A leucine in a helix of the ribonuclease VapC from Micrococcales lies where all three binding loops (CDRs) of the starting nanobody meet this target.

Target sequence: MDYPVILLDTNVLIAPPAVWPAGAVLGSSIISLAELQHGIRSSASEEIRRNRVHRLAVWRELMDWILFDEHAAESYGELAARVKRLRPQHARSKDIMIAAQAHSLGIPLMTRNARDFEWVEDVVEILEAGD

Starting nanobody: QVQLQESGGGLVQAGGSLRLSCAVSGSTSNILRMGWYRQAPGKQREFVASIRRNGGTKYRDSVKGRFTISRDNAKNTVYLQMNSLKPEDTAVYYCNAYALNRGGGSGTTDYWGQGTQVTVSS

Folding the sequences together gives this model.
């Protein structure tokens, strides 16, 4: 409770910022792990696949992967209903799930595209990753 | 890594009050959420209240308005103030911490205290 804990969106794992908030503890979503695993298996070449495998192995040594538990599911229900009401085009389910994890824990979500999360900014603190 | 010690349980008449305390020690910086659960004999452990890292709270419907969860970060202590107690609140109350589990993508872990008995007589 002494240090900020920040949940990282998948695009931050793919393109990390040069500078992190001072003293922050970084967590990642199990949903992001699923996306990275999909990217490995969808690689256009063996060279790309090997690079992605290596990069993921590095992240697995550094990151705690936050699971999608009952509290996250409860938050998902609230946020998904909000998305249906406020934006006629459905936000991607994985974005809603990651935001629900941040919401259920009361921690900020860092992303490279804050516009993807405009619909949730009043109840989840959104941090935009710098360069 | 995280150790939890509950106190404040006891015997109380219906309509009375108790305040439970949970002293938290160890790697407290990794804690994402604190909470209280309870278990009556022959029943499954059930959620009572939680407090998130940003201070947001949630309650089981049957305790809303009667129970209040709070946190004192200076003392590393989480409280459950229980008012207007009913016989159906009788249970062992457990403190819970949900925390990051540092080390090679292991995810998160729940830590539990040993429990404190609350008995509400009619």
């Amino acid at each position: 409770m002494d240090y900020p804990v920040i949940l990282l969106d998948t695009n931050v794992l793919i393109a990390p910022p040069a500078v992190w908030p001072a003293g922050a503890v970084l967590g990642s979503s199990i949903i992001s792990l699923a996306e990275l695993q999909h990217g490995i298996r969808s690689s256009a070449s063996e060279e790309i696949r090997r690079n992605r495998v290596h990069r993921l192995a590095v992240w697995r040594e550094l990151m705690d992967w936050i699971l999608f538990d009952e509290h996250a599911a409860e938050s998902y229900g609230e946020l998904a209903a909000r998305v249906k009401r406020l934006r006629p085009q459905h936000a991607r389910s994985k974005d809603i799930m990651i935001a629900a994890q941040a919401h259920s824990l009361g921690i900020p979500l860092m992303t490279r595209n804050a516009r993807d999360f405009e619909w949730v900014e009043d109840v989840v603190e959104i941090l935009e990753a710098g360069d | 890594q995280v150790q939890l010690q509950e106190s404040g349980g006891g015997l109380v008449q219906a309509g009375g009050s108790l305040r439970l305390s949970c002293a938290v020690s160890g790697s407290t910086s990794n804690i994402l959420r604190m909470g209280w659960y309870r278990q009556a004999p022959g029943k499954q452990r059930e959620f009572v209240a939680s407090i998130r890292r940003n201070g947001g709270t949630k309650y089981r419907d049957s305790v809303k308005g009667r129970f209040t969860i709070s946190r004192d970060n200076a003392k590393n202590t989480v409280y459950l103030q229980m008012n207007s107690l009913k016989p159906e609140d009788t249970a062992v109350y457990y403190c819970n911490a949900y925390a990051l589990n540092r080390g090679g993508g292991s995810g998160t872990t729940d830590y539990w205290g040993q429990g404190t008995q609350v008995t509400v007589s009619s």

Every structure and outcome here is a computer prediction, and no binding has been measured. Residues are numbered sequentially along each chain, not by an antibody scheme, which makes that leucine target L105. Each round is compared with the reference, the best design so far.

Q: Binder N101, in CDR3, only grazes target D64. What does N101K do?

A: Predicted binding is about the same, and the starting design remains the reference. The lysine finds no steady partner, so this side chain probably contributes little.

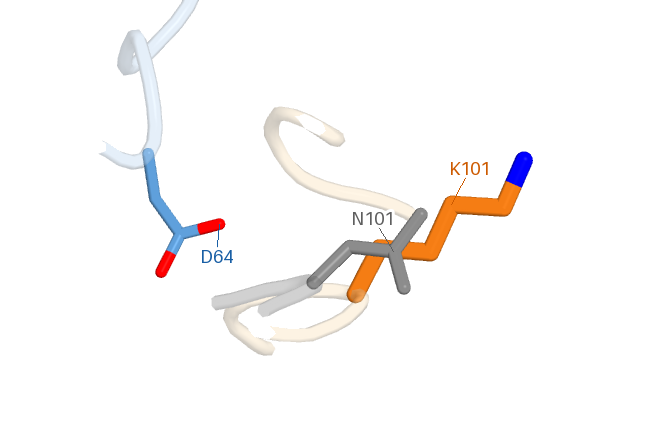
N101K beside target D64, with the old side chain gray, the new one orange and target residues blue. These views use one predicted model apiece and draw its polar contacts as dashes; the discussion ignores those that don't recur across predictions.

Q: In CDR2, binder R52 hydrogen-bonds to the backbone of target H103 and rests against S104, L105 and G106. How does R52Y fare?

A: The variant is predicted to bind far more weakly and is dropped. It cannot be placed reliably on the target, so its contacts are unknown. A rigid ring may not fit where the flexible arginine does.

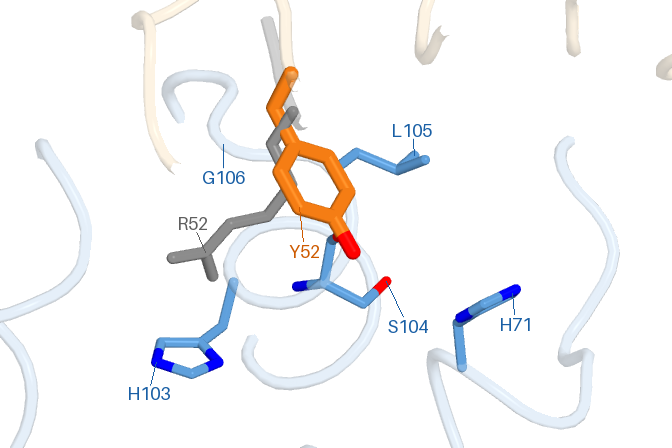
R52Y near target H71 and H103 to G106.

Q: Binder G107, in CDR3, brushes target D64 and W65. What follows from G107I?

A: The modelled interaction gets stronger, and this becomes the reference. The isoleucine lies against target L67, plausibly burying nonpolar surface that glycine cannot reach. The backbones of binder N101 and S106 gain hydrogen bonds to target D64 and W65 respectively, and binder R33 now touches target L105.

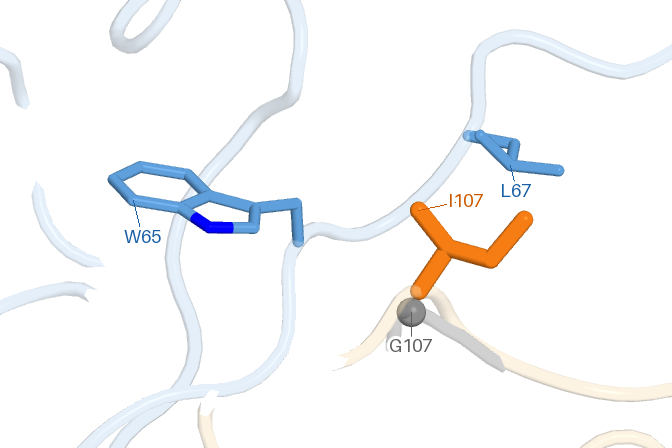
G107I with target W65 and L67.

Q: Binder Y98, in CDR3, touches target L105 and hydrogen-bonds to the backbone of L67. What happens when Y98F removes its hydroxyl?

A: The change is expected to help and is kept. The ring loses the hydrogen bond but contacts target I66 as well as L105. A fully nonpolar side chain seems to suit these two greasy neighbours.

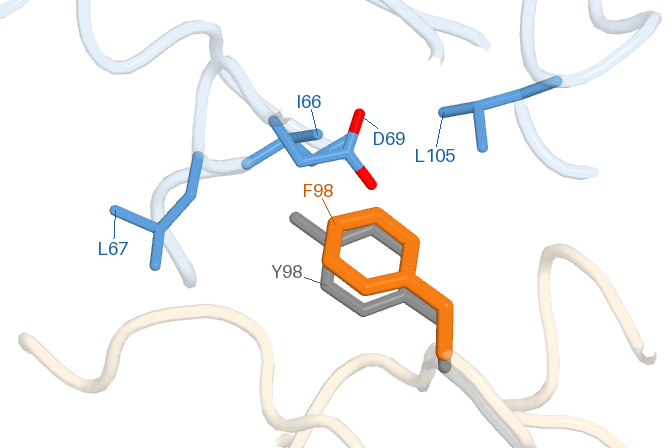
Y98F among target I66, L67, D69 and L105.

Q: In CDR1, binder R33 forms a salt bridge with target D69 and leans on H71. What is the effect of R33Y?

A: Predicted binding is much worse, so arginine stays. No trustworthy arrangement of the complex emerges. A likely cause is that neutral tyrosine cannot pair with the aspartate's negative charge.

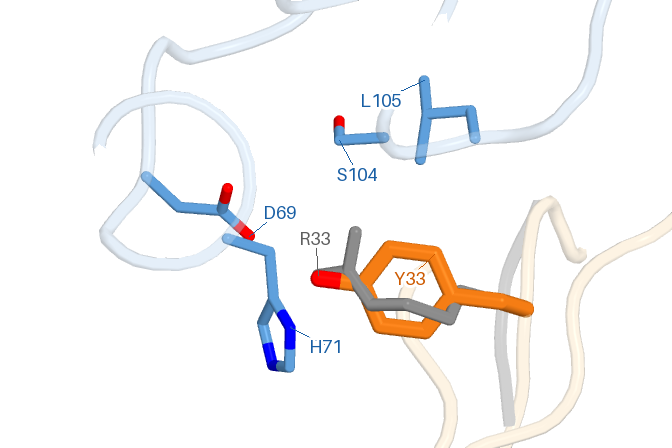
R33Y laid onto the earlier design's pose, near target D69, H71, S104 and L105.

Q: Binder S106, in CDR3, shares a backbone hydrogen bond with target W65. Does S106G make a difference?

A: Yes, the variant is predicted to bind more tightly and takes over as the reference. The glycine keeps that bond and adds one from its backbone to target D64. Its extra conformational freedom may let the loop settle against the target.

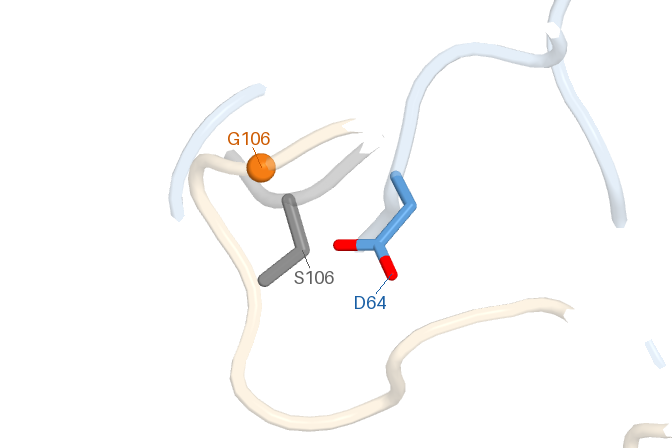
S106G next to target D64.

Q: Binder R52 still bonds to the backbone of target H103 and touches S104 and L105, while binder L100, in CDR3, contacts target I66. What comes of R52N+L100F?

A: The pair is predicted to bind better, and both changes are carried forward. The asparagine hydrogen-bonds to the backbone of target S104 and touches L105. The phenylalanine spreads across target V5, V25, G27, D64 and I66, and binder R33 loses its contact with target L105. Fuller coverage of a largely nonpolar patch is a plausible reason, but this round cannot divide the credit.

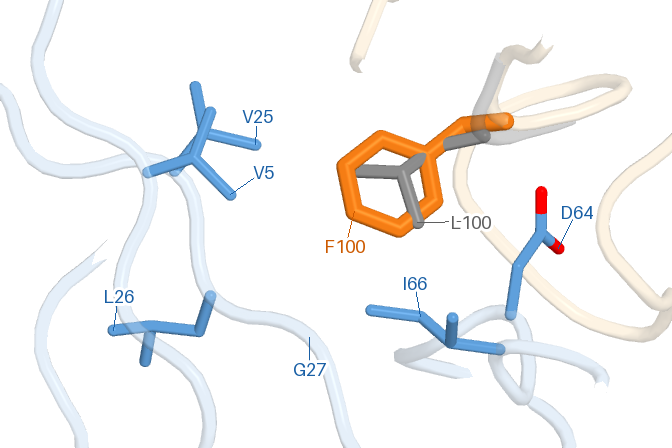
L100F with target V5, V25, L26, G27, D64 and I66.

Q: Binder R53, in CDR2, bonds to the backbones of target Y3 and L105 and lies against target V5 and I107. Binder G104, in CDR3, skims target R60, E61, M63 and D64. How does R53L+G104D compare?

A: The modelled interaction gets weaker, and neither change is kept. Leucine retains the contacts with target V5 and I107 but loses both hydrogen bonds, and the aspartate makes no lasting contact. The cost could come from the lost bonds, from a negative charge near acidic target residues, or from both.

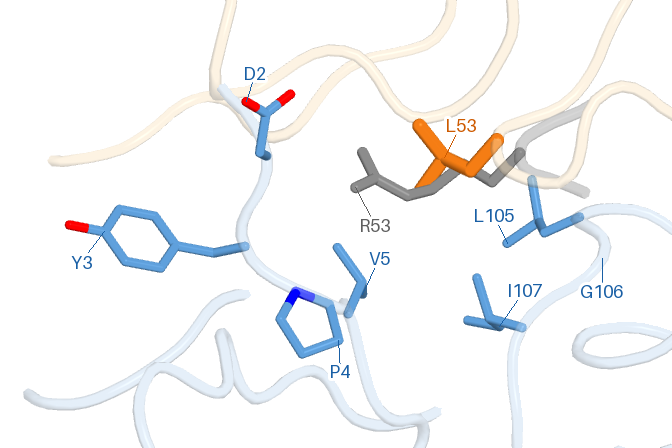
R53L between target D2 to V5 and L105 to I107.

Q: Binder N54, in CDR2, sits against target G106. What does N54L bring?

A: Predicted binding is essentially level, and the reference stands. Leucine touches the same glycine, suggesting that a similarly sized nonpolar side chain serves equally well. Binder S50 gains contact and a hydrogen bond with target H71, without evident benefit.

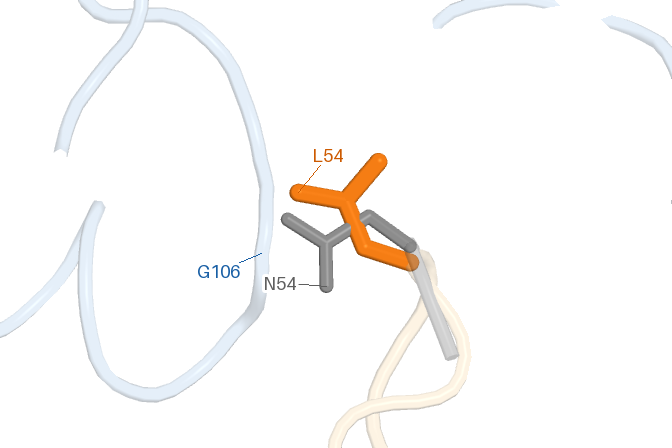
N54L beside target G106.

Q: Binder T108, in CDR3, pairs backbone to backbone with target W65, touches I66 and hydrogen-bonds to the backbone of L67. What about T108K?

A: This is expected to hurt badly and is discarded. The lysine holds no steady contact, and binder L32 loses touch with target I66. A long, charged side chain probably cannot fit where the two backbones run so close.

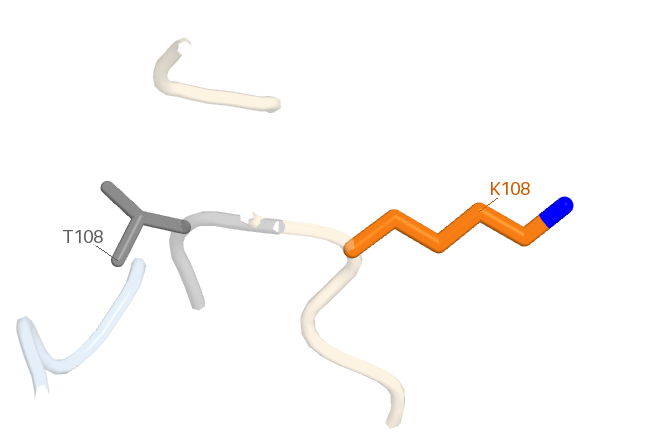
T108K, with the old binder laid onto the new pose and no target residue near enough to draw.

Q: Binder F100 covers target V5, V25, G27, D64 and I66. How does the design respond to F100V?

A: It is predicted to bind far worse, so phenylalanine remains. Valine reaches only target D64 and I66, although binder R33 regains target L105. This single change suggests that the ring's reach onto the target's strands matters.

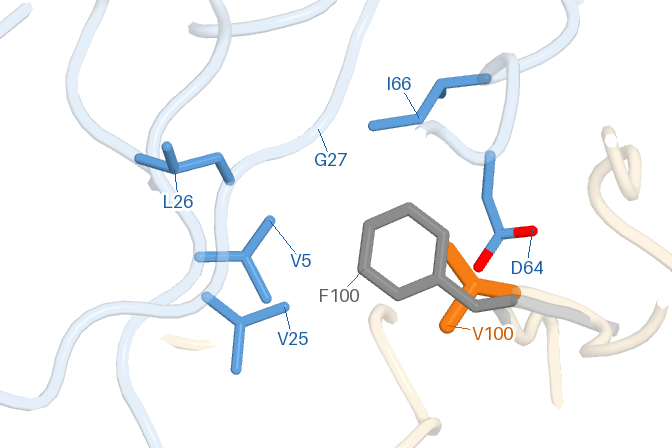
F100V facing target V5, V25, L26, G27, D64 and I66.

Q: In CDR1, binder L32 nestles against target V5, I66 and L105, and binder R33 engages target D69 and H71. What results from L32D+R33S?

A: The modelled interaction gets much weaker, and the reference is unchanged. The variant has no dependable placement on the target. Putting a charge into a nonpolar patch and removing a salt bridge could each be costly, and their effects cannot be separated here.

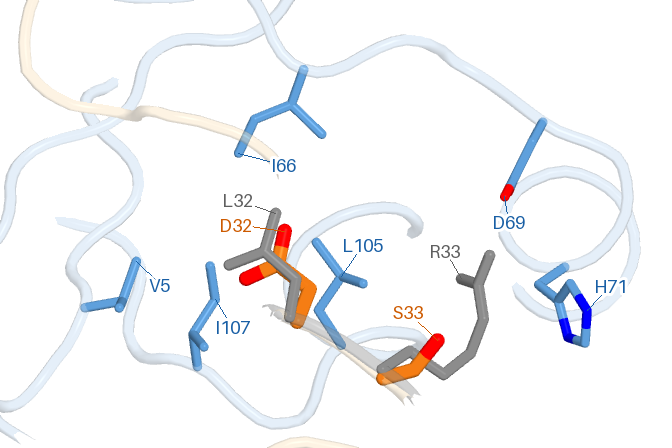
L32D+R33S laid onto the earlier design's pose, near target V5, I66, D69, H71, L105 and I107.

Q: Binder N52 hydrogen-bonds to the backbone of target S104 and contacts L105. Where does N52F lead?

A: The variant is predicted to bind much more weakly and is set aside. Phenylalanine touches both residues but cannot form the hydrogen bond. Together with R52Y, this suggests that aromatic rings suit the position poorly.

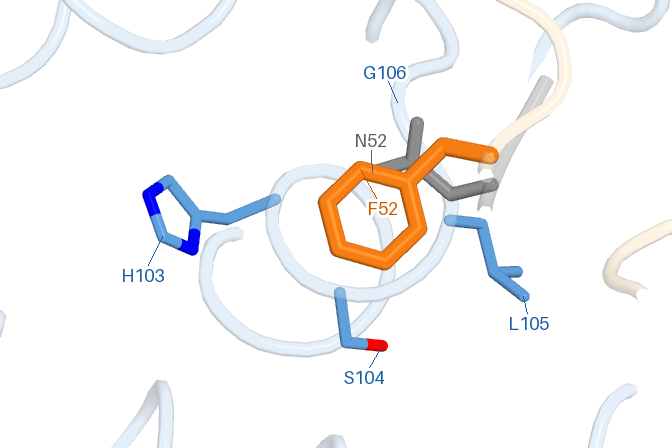
N52F alongside target H103 to G106.

Q: Binder N54 contacts only target G106. How does N54Y turn out?

A: It is expected to hurt, and asparagine stays. Tyrosine touches target G106, I107 and P108, and binder R33 again reaches target L105. However, binder N52 loses its hydrogen bond, and binder R53 loses its bond to target L105 and its contact with target I107. Since leucine is tolerated, the bulkier ring may be displacing CDR2.

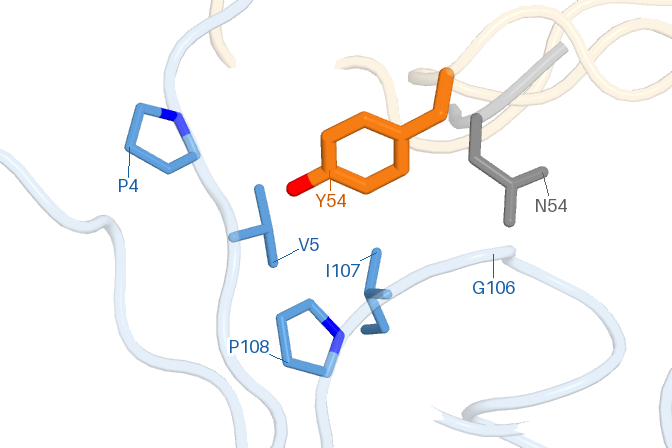
N54Y near target P4, V5 and G106 to P108.

Q: Binder T108 runs along target W65, I66 and L67. What does T108A do?

A: The modelled interaction is about as strong as before, and the reference keeps threonine. Alanine preserves only the backbone bond with target W65. Binder L32 loses contact with target V5 and I66, while binder K58 gains contact with target E74. Set beside T108K, this implies that staying small enough for backbone pairing matters more than having a hydroxyl.

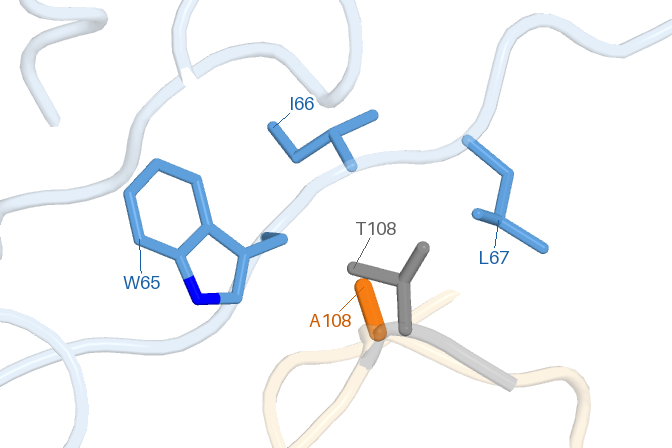
T108A with target W65, I66 and L67.

Q: Binder N52 offers an amide to the backbone of target S104 and touches L105. What happens with N52S?

A: The variant is predicted to bind worse and is not adopted. Serine still touches target L105, as binder R33 now does too, but the hydrogen bond is gone. Though polar, serine is probably too short to make it.

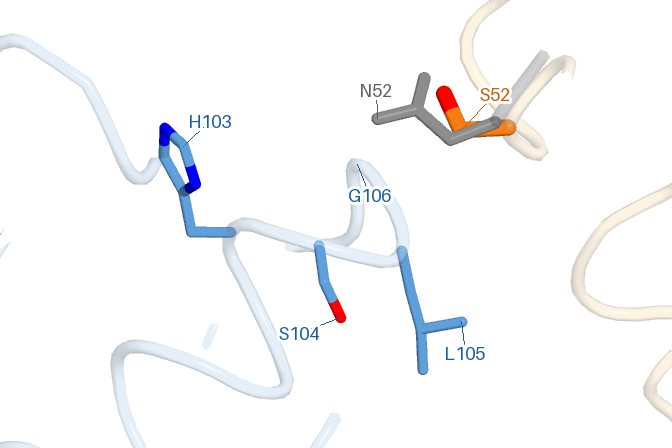
N52S close to target H103 to G106.

The best design overall comes from round seven. It carries R52N+Y98F+L100F+S106G+G107I and is predicted to bind far more tightly than the starting nanobody, with a confidently modelled interface.

Final nanobody: QVQLQESGGGLVQAGGSLRLSCAVSGSTSNILRMGWYRQAPGKQREFVASINRNGGTKYRDSVKGRFTISRDNAKNTVYLQMNSLKPEDTAVYYCNAFAFNRGGGGITTDYWGQGTQVTVSS

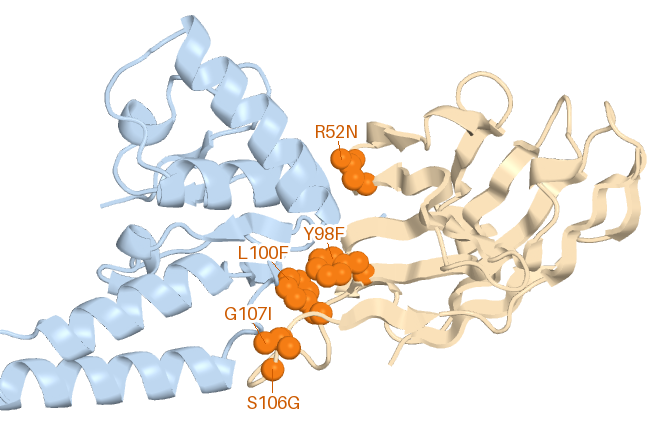
The final complex, with the target pale blue, the binder pale orange and side chains that differ from the start as orange spheres.

For this target, the predictions favor nonpolar cover over target V5, I66, L67 and L105, supplied by binder L32, F98, I107 and a large ring at F100. They also favor a CDR3 that can pair with the backbone of target W65, with glycine at binder position 106 and a small residue at 108.

Around that core, the preferred polar residues are binder R33 opposite target D69, and binder N52 reaching the target backbone. Binder R53 appears worth keeping, although it, like L32, is changed only as part of a pair. Binder framework residues Y37 and F47 meet target H71 but are untested.

In the binder, the predictions argue against aromatic rings at 33, 52 and 54, serine at 52, valine at 100 and lysine at 108, as well as the pairs L32D+R33S and R53L+G104D.